# Designing a minibinder against a DUF6306 domain-containing protein

The target is a DUF6306 domain-containing protein from a Desulfobacteraceae bacterium.

Target sequence: MSKIDTNTFLDFYNMLLEAERAGVTVLSEMNKQVGDQRLKPILEKFLRDEGVNCRILVSLIHDLNAEPSDKTGAFVDKIRALDNLDEKIQLLIRGQEWVARKIREFQSHLPAGSAFLFMDAIKVQHEENVDTLKKYFNR

Starting binder sequence: MSKKQKKRKKKLIKRVKKFKKAVKNSNNPWAKIYLKTTLQVYERRAIKKGNKEAAKVIKLMLKKI

This is the structural model for those sequences.
Amino acid sequence: MSKIDTNTFLDFYNMLLEAERAGVTVLSEMNKQVGDQRLKPILEKFLRDEGVNCRILVSLIHDLNAEPSDKTGAFVDKIRALDNLDEKIQLLIRGQEWVARKIREFQSHLPAGSAFLFMDAIKVQHEENVDTLKKYFNR
Amino acid sequence: MSKKQKKRKKKLIKRVKKFKKAVKNSNNPWAKIYLKTTLQVYERRAIKKGNKEAAKVIKLMLKKI
């Protein structure tokens, strides 16, 4: 049976894990600063979801008998460099799109089972987050 | 139903069947929740695109979870 190399799966899961960790950090910081009653619950939901996604990705890495990366993606530094909220939201949209795109690109390699379920679900979640943020931003 | 809509419905049903198998075989406590929320999104997308037959199939699948 032709199998994708385990290191390819590990690289993919760790890339997403580092991105989701960056998302958790950014969303936690933004939630402390945002007073907008409409935006705050949106970001709180994203924060909870991305926290659970980190746990799911760690579990997938452990299923491959490997240890997860301890790194957080560079997205945090990019968000922190921005001064205003609208710019942060625009970059957050691009980050959500990036995650969905990376999963879409890799998805044909995923085996049936938990990996396929969770990766498809996380992809859809990020697609929906983009729609939610665009509706808020363009209201 | 158009040929494109029939093809999309068939692909969606195949994907949902893969999901149900994954939940049945998973020890992960989030598997059911993620399946349910994903199917809810797929139902909404099917409705938005006018694919009423796909939407009905997804809604029935949601009731079985």

All structures and binding outcomes here are computed predictions rather than measurements.

## Variant 1

In this variant, Ala31Ser and Thr38Ile are predicted to render the binder less sticky toward the target. Binder Ala31 grazes target Leu117 and Phe118, whereas serine finds no lasting partner. The binder's new Ile38 rests against target Phe118 and Ala121, but the binder shifts, and its Arg15 and Lys18 leave target Phe116. The starting design remains the baseline.

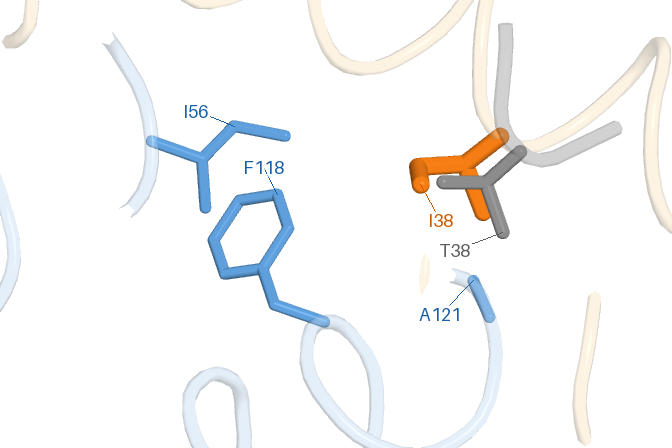
Thr38Ile near target Ile56, Phe118 and Ala121, with the old binder overlaid on the new pose (old side chain gray, new orange, target blue). These views use one predicted model apiece and draw its polar contacts as dashes; some don't hold up in repeat predictions, and the text doesn't count them.

## Variant 2

With Asn28Tyr, Tyr34Trp and Thr38Leu, the binder ends up with far worse predicted binding. In the baseline, binder Tyr34 lies against target Val52, Ile56, Phe118 and Ala121 and hydrogen-bonds to target Asn53. Each substitution adds bulk, so crowding is plausible, but the variant cannot be placed reliably enough to tell.

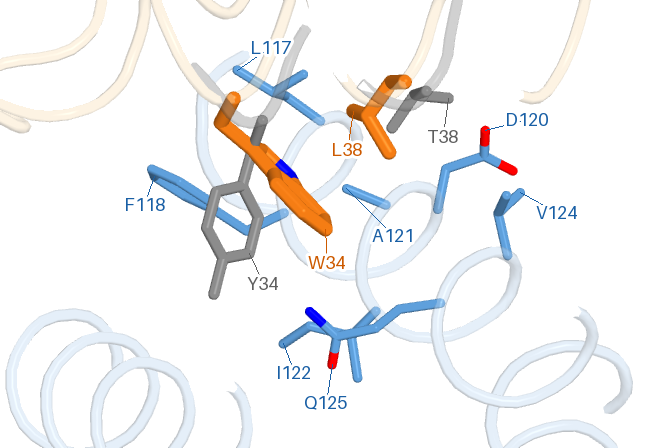
Tyr34Trp and Thr38Leu overlaid on the baseline pose, near target Phe118, Ala121 and Val124.

## Variant 3

Thr38Met with Tyr42Asn appears highly detrimental to predicted binding. Binder Tyr42 hydrogen-bonds to target Asp120 and touches target Val124, a reach that the shorter asparagine may lack. The variant's position on the target is uncertain, leaving its contacts unknown.

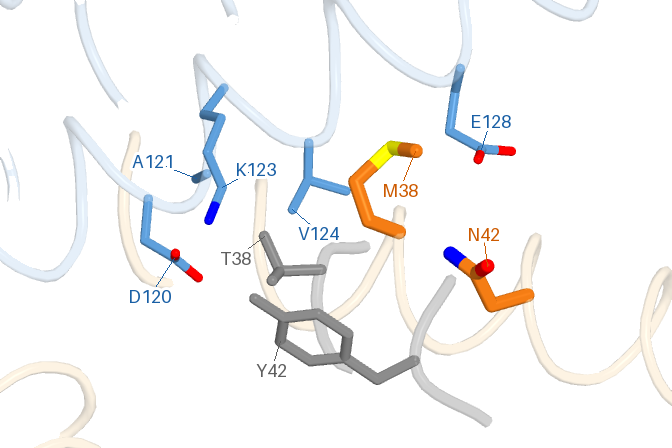
Tyr42Asn and Thr38Met overlaid on the baseline pose, near target Asp120, Ala121 and Val124.

## Variant 4

Ala22Gln and Trp30Arg render the modelled binder much less sticky. Binder Trp30 covers target Val52, Ile56 and Phe118. Arginine keeps only the Val52 contact and sits near target Arg55, probably trading hydrophobic burial for charge repulsion. Binder Gln22 merely brushes target Gly113 and Leu117, where alanine fits closely.

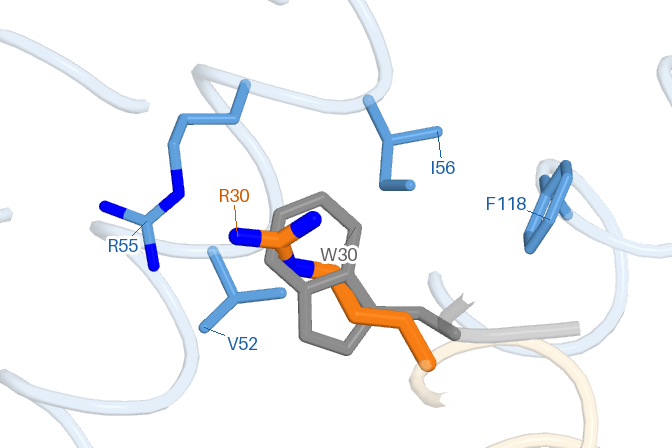
Trp30Arg beside target Val52, Arg55, Ile56 and Phe118.

## Variant 5

As for Asn28Ser, Arg44Tyr and Arg45Pro, the binder is expected to bind far worse. The substitutions remove the arginines that form salt bridges with target Glu127 and Glu128, and proline may also distort the binder's second helix. Both explanations are tentative because no dependable binding arrangement emerges.

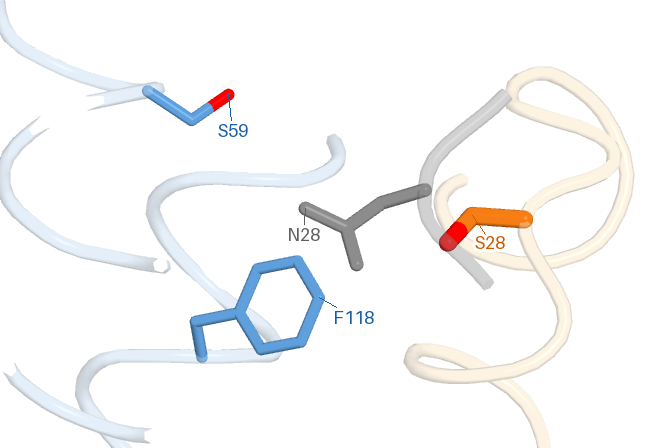
Asn28Ser overlaid on the baseline pose, near target Ser59 and Phe118.

## Variant 6

Phe19Tyr, Ala22Met and Arg45Gln appear strongly detrimental to computed binding. Binder Phe19 and Ala22 sit against the target stretch from Gly113 to Asp120, where larger side chains may not fit. Glutamine also lacks the charge behind binder Arg45's salt bridges. The variant's own contacts are unresolved.

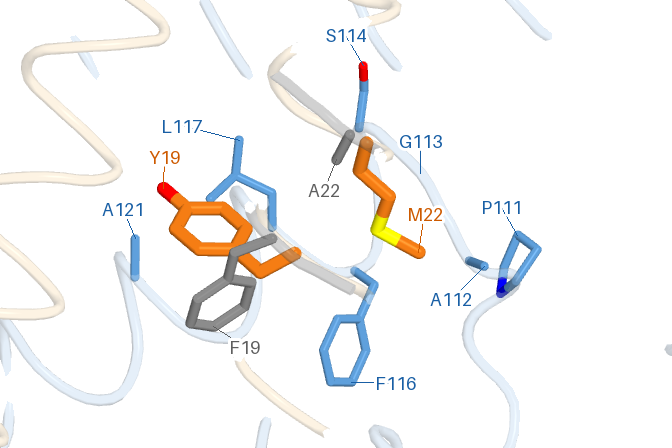
Phe19Tyr and Ala22Met overlaid on the baseline pose, near target Gly113, Phe116 and Leu117.

## Variant 7

Arg15Trp, Val23Pro and Thr38Asp are predicted to render the binder far less sticky. Tryptophan cannot replace binder Arg15's salt bridge to target Asp120, and binder Asp38 would bring a negative charge near that same aspartate. Proline may disrupt the first helix too. Without a trustworthy placement, these remain possibilities.

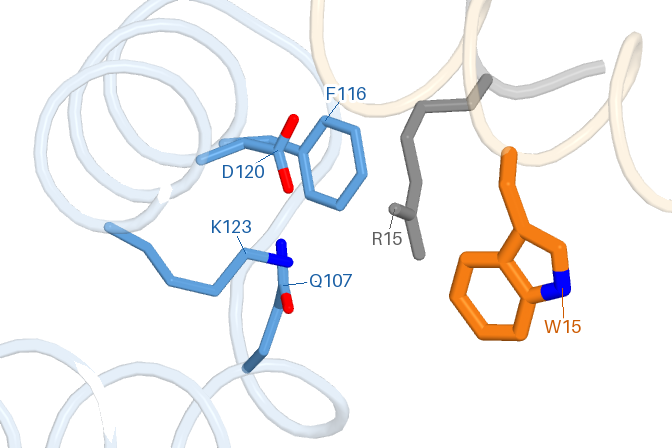
Arg15Trp overlaid on the baseline pose, near target Phe116, Asp120 and Lys123.

## Variant 8

With Phe19His and Thr37Phe, the binder ends up with far better predicted binding. Binder His19 keeps phenylalanine's contacts with target Phe116, Leu117 and Asp120 and adds a hydrogen bond to Asp120, suggesting that a polar ring suits this partly acidic patch. Binder Thr37 has no stable partner, while Phe37 reaches target Val124 and Gln125, probably burying more surface.

Binder Lys18 leaves target Phe116, and binder Tyr42 leaves target Val124. Either substitution or both could drive the gain, and both enter the new baseline.

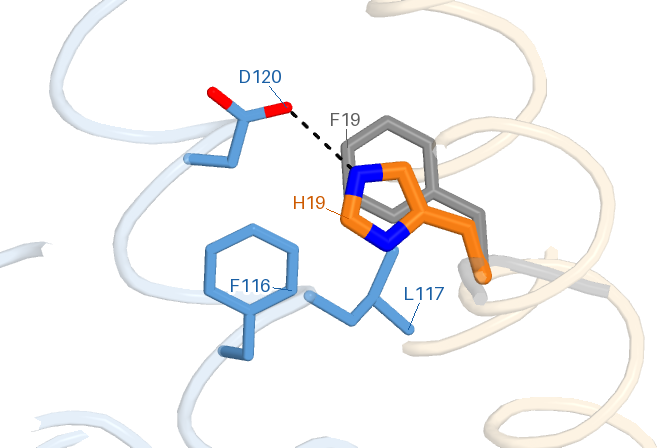
Phe19His beside target Phe116, Leu117 and Asp120.

## Variant 9

Arg15Leu, Asn28Lys and Tyr34Phe appear very detrimental to modelled binding. Binder position 15 loses its salt bridge to target Asp120, and position 34 its hydrogen bond to target Asn53. In the binder's loop, position 28 exchanges contact with target Phe118 for a salt bridge to target Asp63. The binder moves, and its His19 also lets go of Asp120.

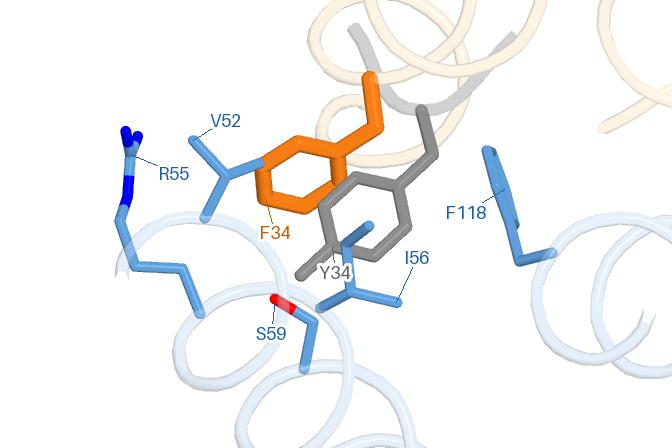
Tyr34Phe near target Val52, Arg55, Ile56 and Phe118, with the old binder overlaid on the new pose.

## Variant 10

Ala22Ile and Tyr34Phe render the binder much less sticky in the prediction. Binder Ile22 touches target Gly113 and Leu117, just as alanine does. Binder Phe34, lacking the hydroxyl, loses the hydrogen bond to target Asn53, along with contact with target Ile56. This suggests that the hydroxyl matters, although the extra bulk at position 22 may contribute.

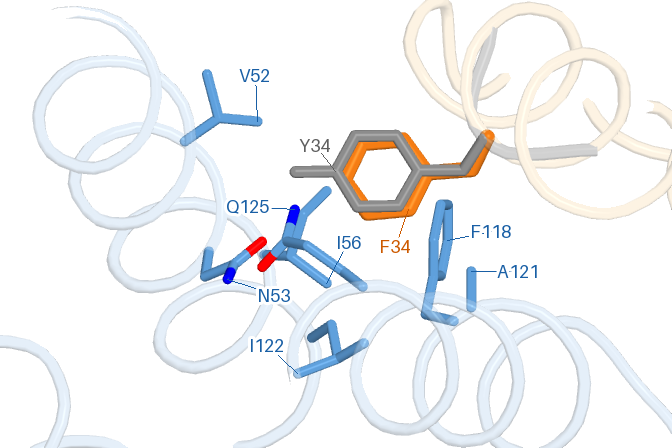
Tyr34Phe beside target Val52, Asn53, Ile56 and Phe118.

## Variant 11

As for Val41Leu and Arg45Glu, the binder is expected to bind much worse. Binder Val41 nestles against target Val124 and Glu128, while binder Arg45 pairs with target Glu127 and Glu128. Reversing that charge probably turns attraction into repulsion, though where this variant sits is unclear.

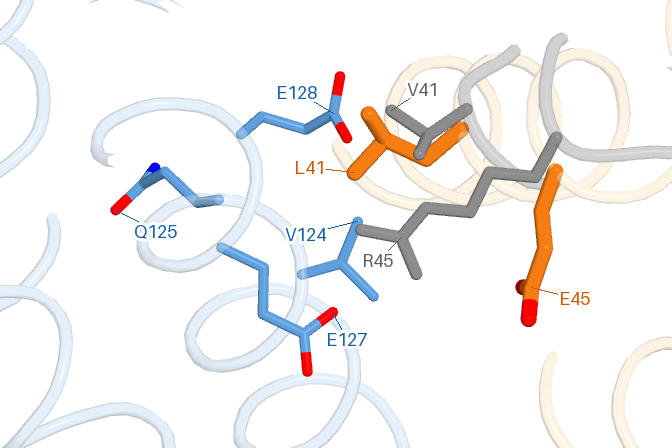
Val41Leu and Arg45Glu overlaid on the baseline pose, near target Val124, Glu127 and Glu128.

## Variant 12

Val23Ala, Ala31Ile and Leu60Glu appear beneficial to predicted binding. Where binder Ala31 only skims the surface, Ile31 presses against target Ser114, Leu117 and Phe118, plausibly filling a largely hydrophobic gap. Binder position 23 still just grazes target Leu117, and binder position 60, in the third helix, has no persistent target contact before or after.

Elsewhere, binder Lys18 gains contact with target Ala112 and binder Tyr42 regains target Val124, while binder Ala22 loses target Leu117. Ile31 offers the simplest explanation but is not tested alone. All three substitutions join the baseline.

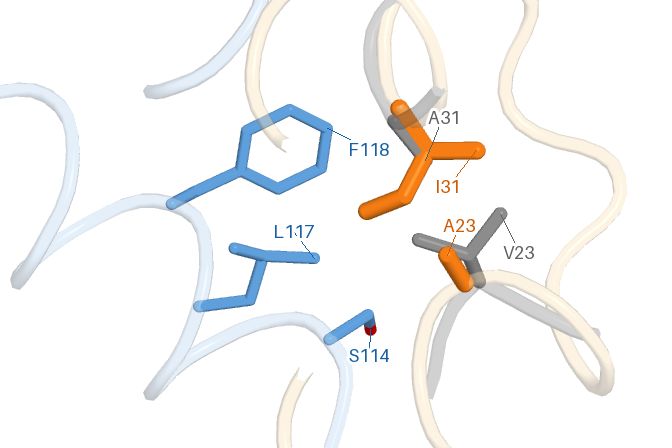
Ala31Ile and Val23Ala beside target Ser114, Leu117 and Phe118.

## Variant 13

Trp30Asp, Tyr34Phe and Val41Ile are predicted to render the binder far less sticky. Binder Asp30 forms a salt bridge with target Arg55 but gives up tryptophan's hydrophobic contacts. The binder repositions, with its Phe34 lacking the bond to target Asn53 and its Ile41 touching target Ala121, Val124 and Gln125. The new charge pair seems unable to offset the losses.

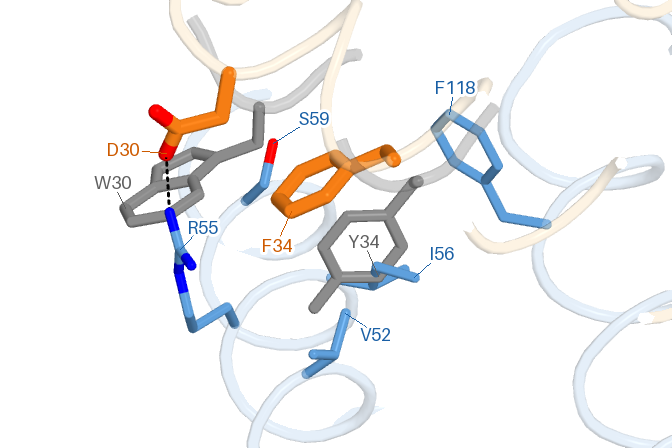
Tyr34Phe and Trp30Asp near target Arg55, Ile56 and Phe118, with the old binder overlaid on the new pose.

## Variant 14

With Asn28Lys, Ile31Ser and Lys48Arg, the binder ends up with far worse computed binding. Binder Ser31 hydrogen-bonds to target Ser114 but abandons target Leu117 and Phe118. In a displaced arrangement, binder Lys28 touches target Asp63, and the previously unengaged binder position 48 forms salt bridges with target Glu128 and Asp131. These additions may be a poor exchange for isoleucine's hydrophobic fit.

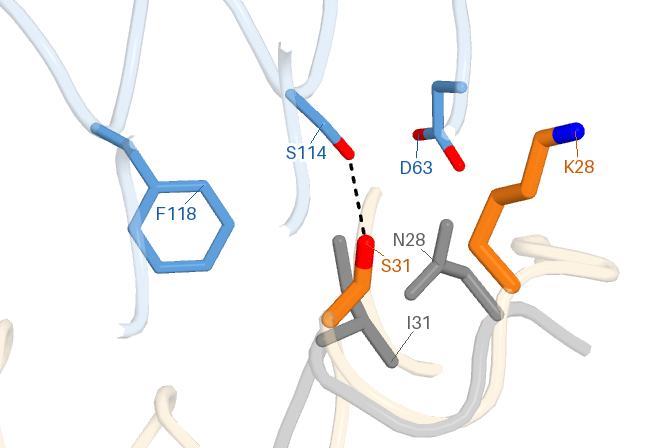
Ile31Ser and Asn28Lys near target Asp63, Ser114 and Phe118, with the old binder overlaid on the new pose.

## Variant 15

Asn28Lys, Tyr34Phe and Val41Ile appear highly detrimental to predicted binding. Binder Lys28 pairs with target Asp63, and binder Ile41 moves off target Glu128. The hydrogen bonds from binder positions 34 and 19 to target Asn53 and Asp120, respectively, both disappear. Lysine may help pull the binder out of place, since every variant carrying it shifts, though always alongside other substitutions.

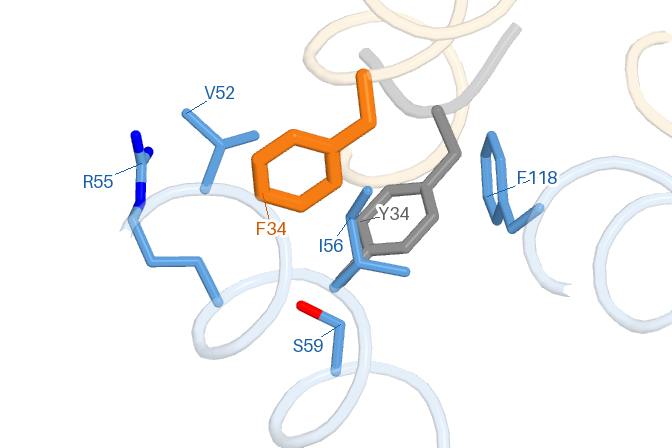
Tyr34Phe near target Val52, Arg55, Ile56 and Phe118, with the old binder overlaid on the new pose.

## Variant 16

Lys18Asn and Leu35Glu render the modelled binder much less sticky. Binder Lys18 touches target Ala112 and binder Leu35 touches target Leu117, but neither replacement maintains a contact. A carboxylate is probably costly beside the target's hydrophobic leucine, and asparagine may be too short to reach.

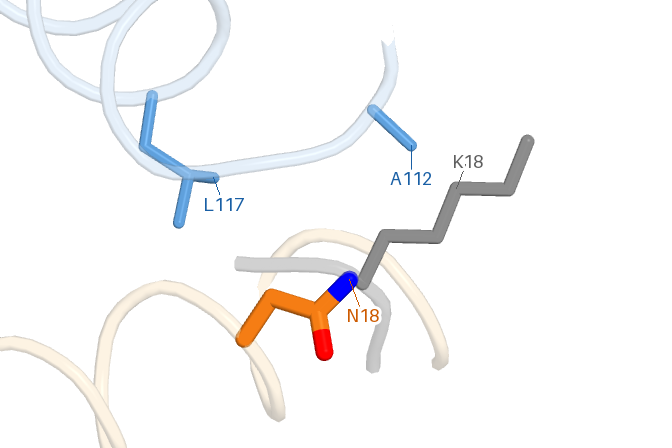
Lys18Asn with target Ala112 and Leu117.

## Variant 17

As for Lys17Arg, Tyr34Phe and Lys48Arg, the binder is expected to bind far worse. Binder position 17 stays unengaged, while binder Arg48 again pairs with target Glu128 and Asp131. The binder slides, and its Phe34 lies against target Arg55, Ile56, Ser59 and Phe118 with no bond to target Asn53. This again suggests that tyrosine's hydroxyl helps position the second helix.

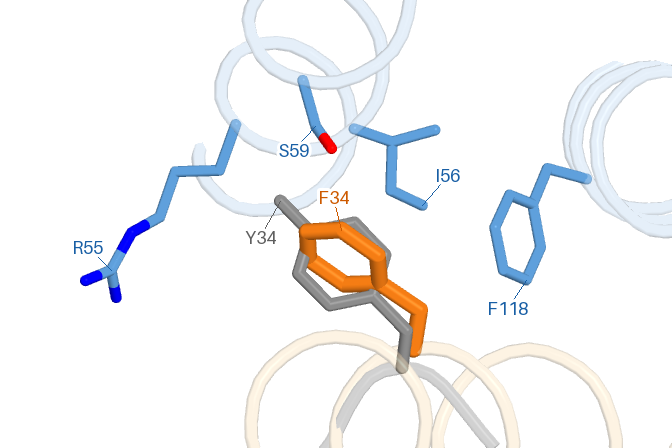
Tyr34Phe near target Arg55, Ile56, Ser59 and Phe118, with the old binder overlaid on the new pose.

## Final design and target preferences

The best design is variant 12, with far better predicted binding than the start and a confidently modelled interface. It carries Phe19His, Val23Ala, Ala31Ile, Thr37Phe and Leu60Glu.

Final binder sequence: MSKKQKKRKKKLIKRVKKHKKAAKNSNNPWIKIYLKFTLQVYERRAIKKGNKEAAKVIKEMLKKI

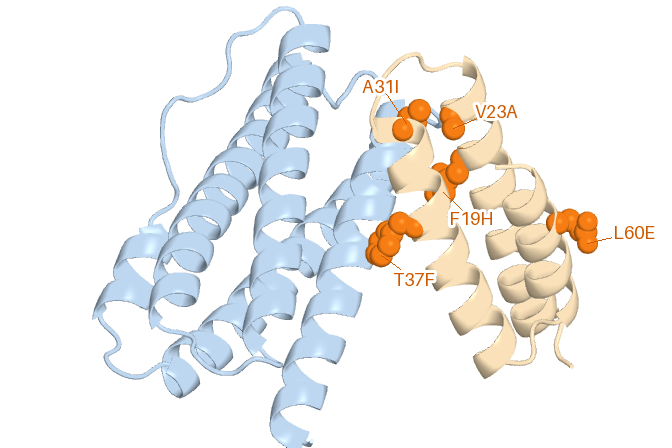
The final complex, with the target pale blue, the binder pale orange and the side chains that differ from the start as orange spheres.

The predictions favor hydrophobic coverage of target Val52, Ile56, Leu117 and Phe118 by binder Trp30, Ile31, Tyr34 and Leu35, extended to target Val124 by binder Phe37 and Val41. They also favor specific polar partners: binder Tyr34's hydroxyl for target Asn53, binder Arg15, His19 and Tyr42 for target Asp120, and binder Arg44 and Arg45 for the acidic patch at target Glu127 and Glu128.

Because every variant combines substitutions, preferences at single positions are inferences. On the binder, the predictions argue against bulk at 22 or 38, lysine at 28, charge at 30 or 35, serine at 31, phenylalanine at 34, loss of positive charge at 15 or 45, and proline within the helices. They favor filling gaps while preserving the existing hydrogen bonds over gaining peripheral salt bridges in a shifted pose.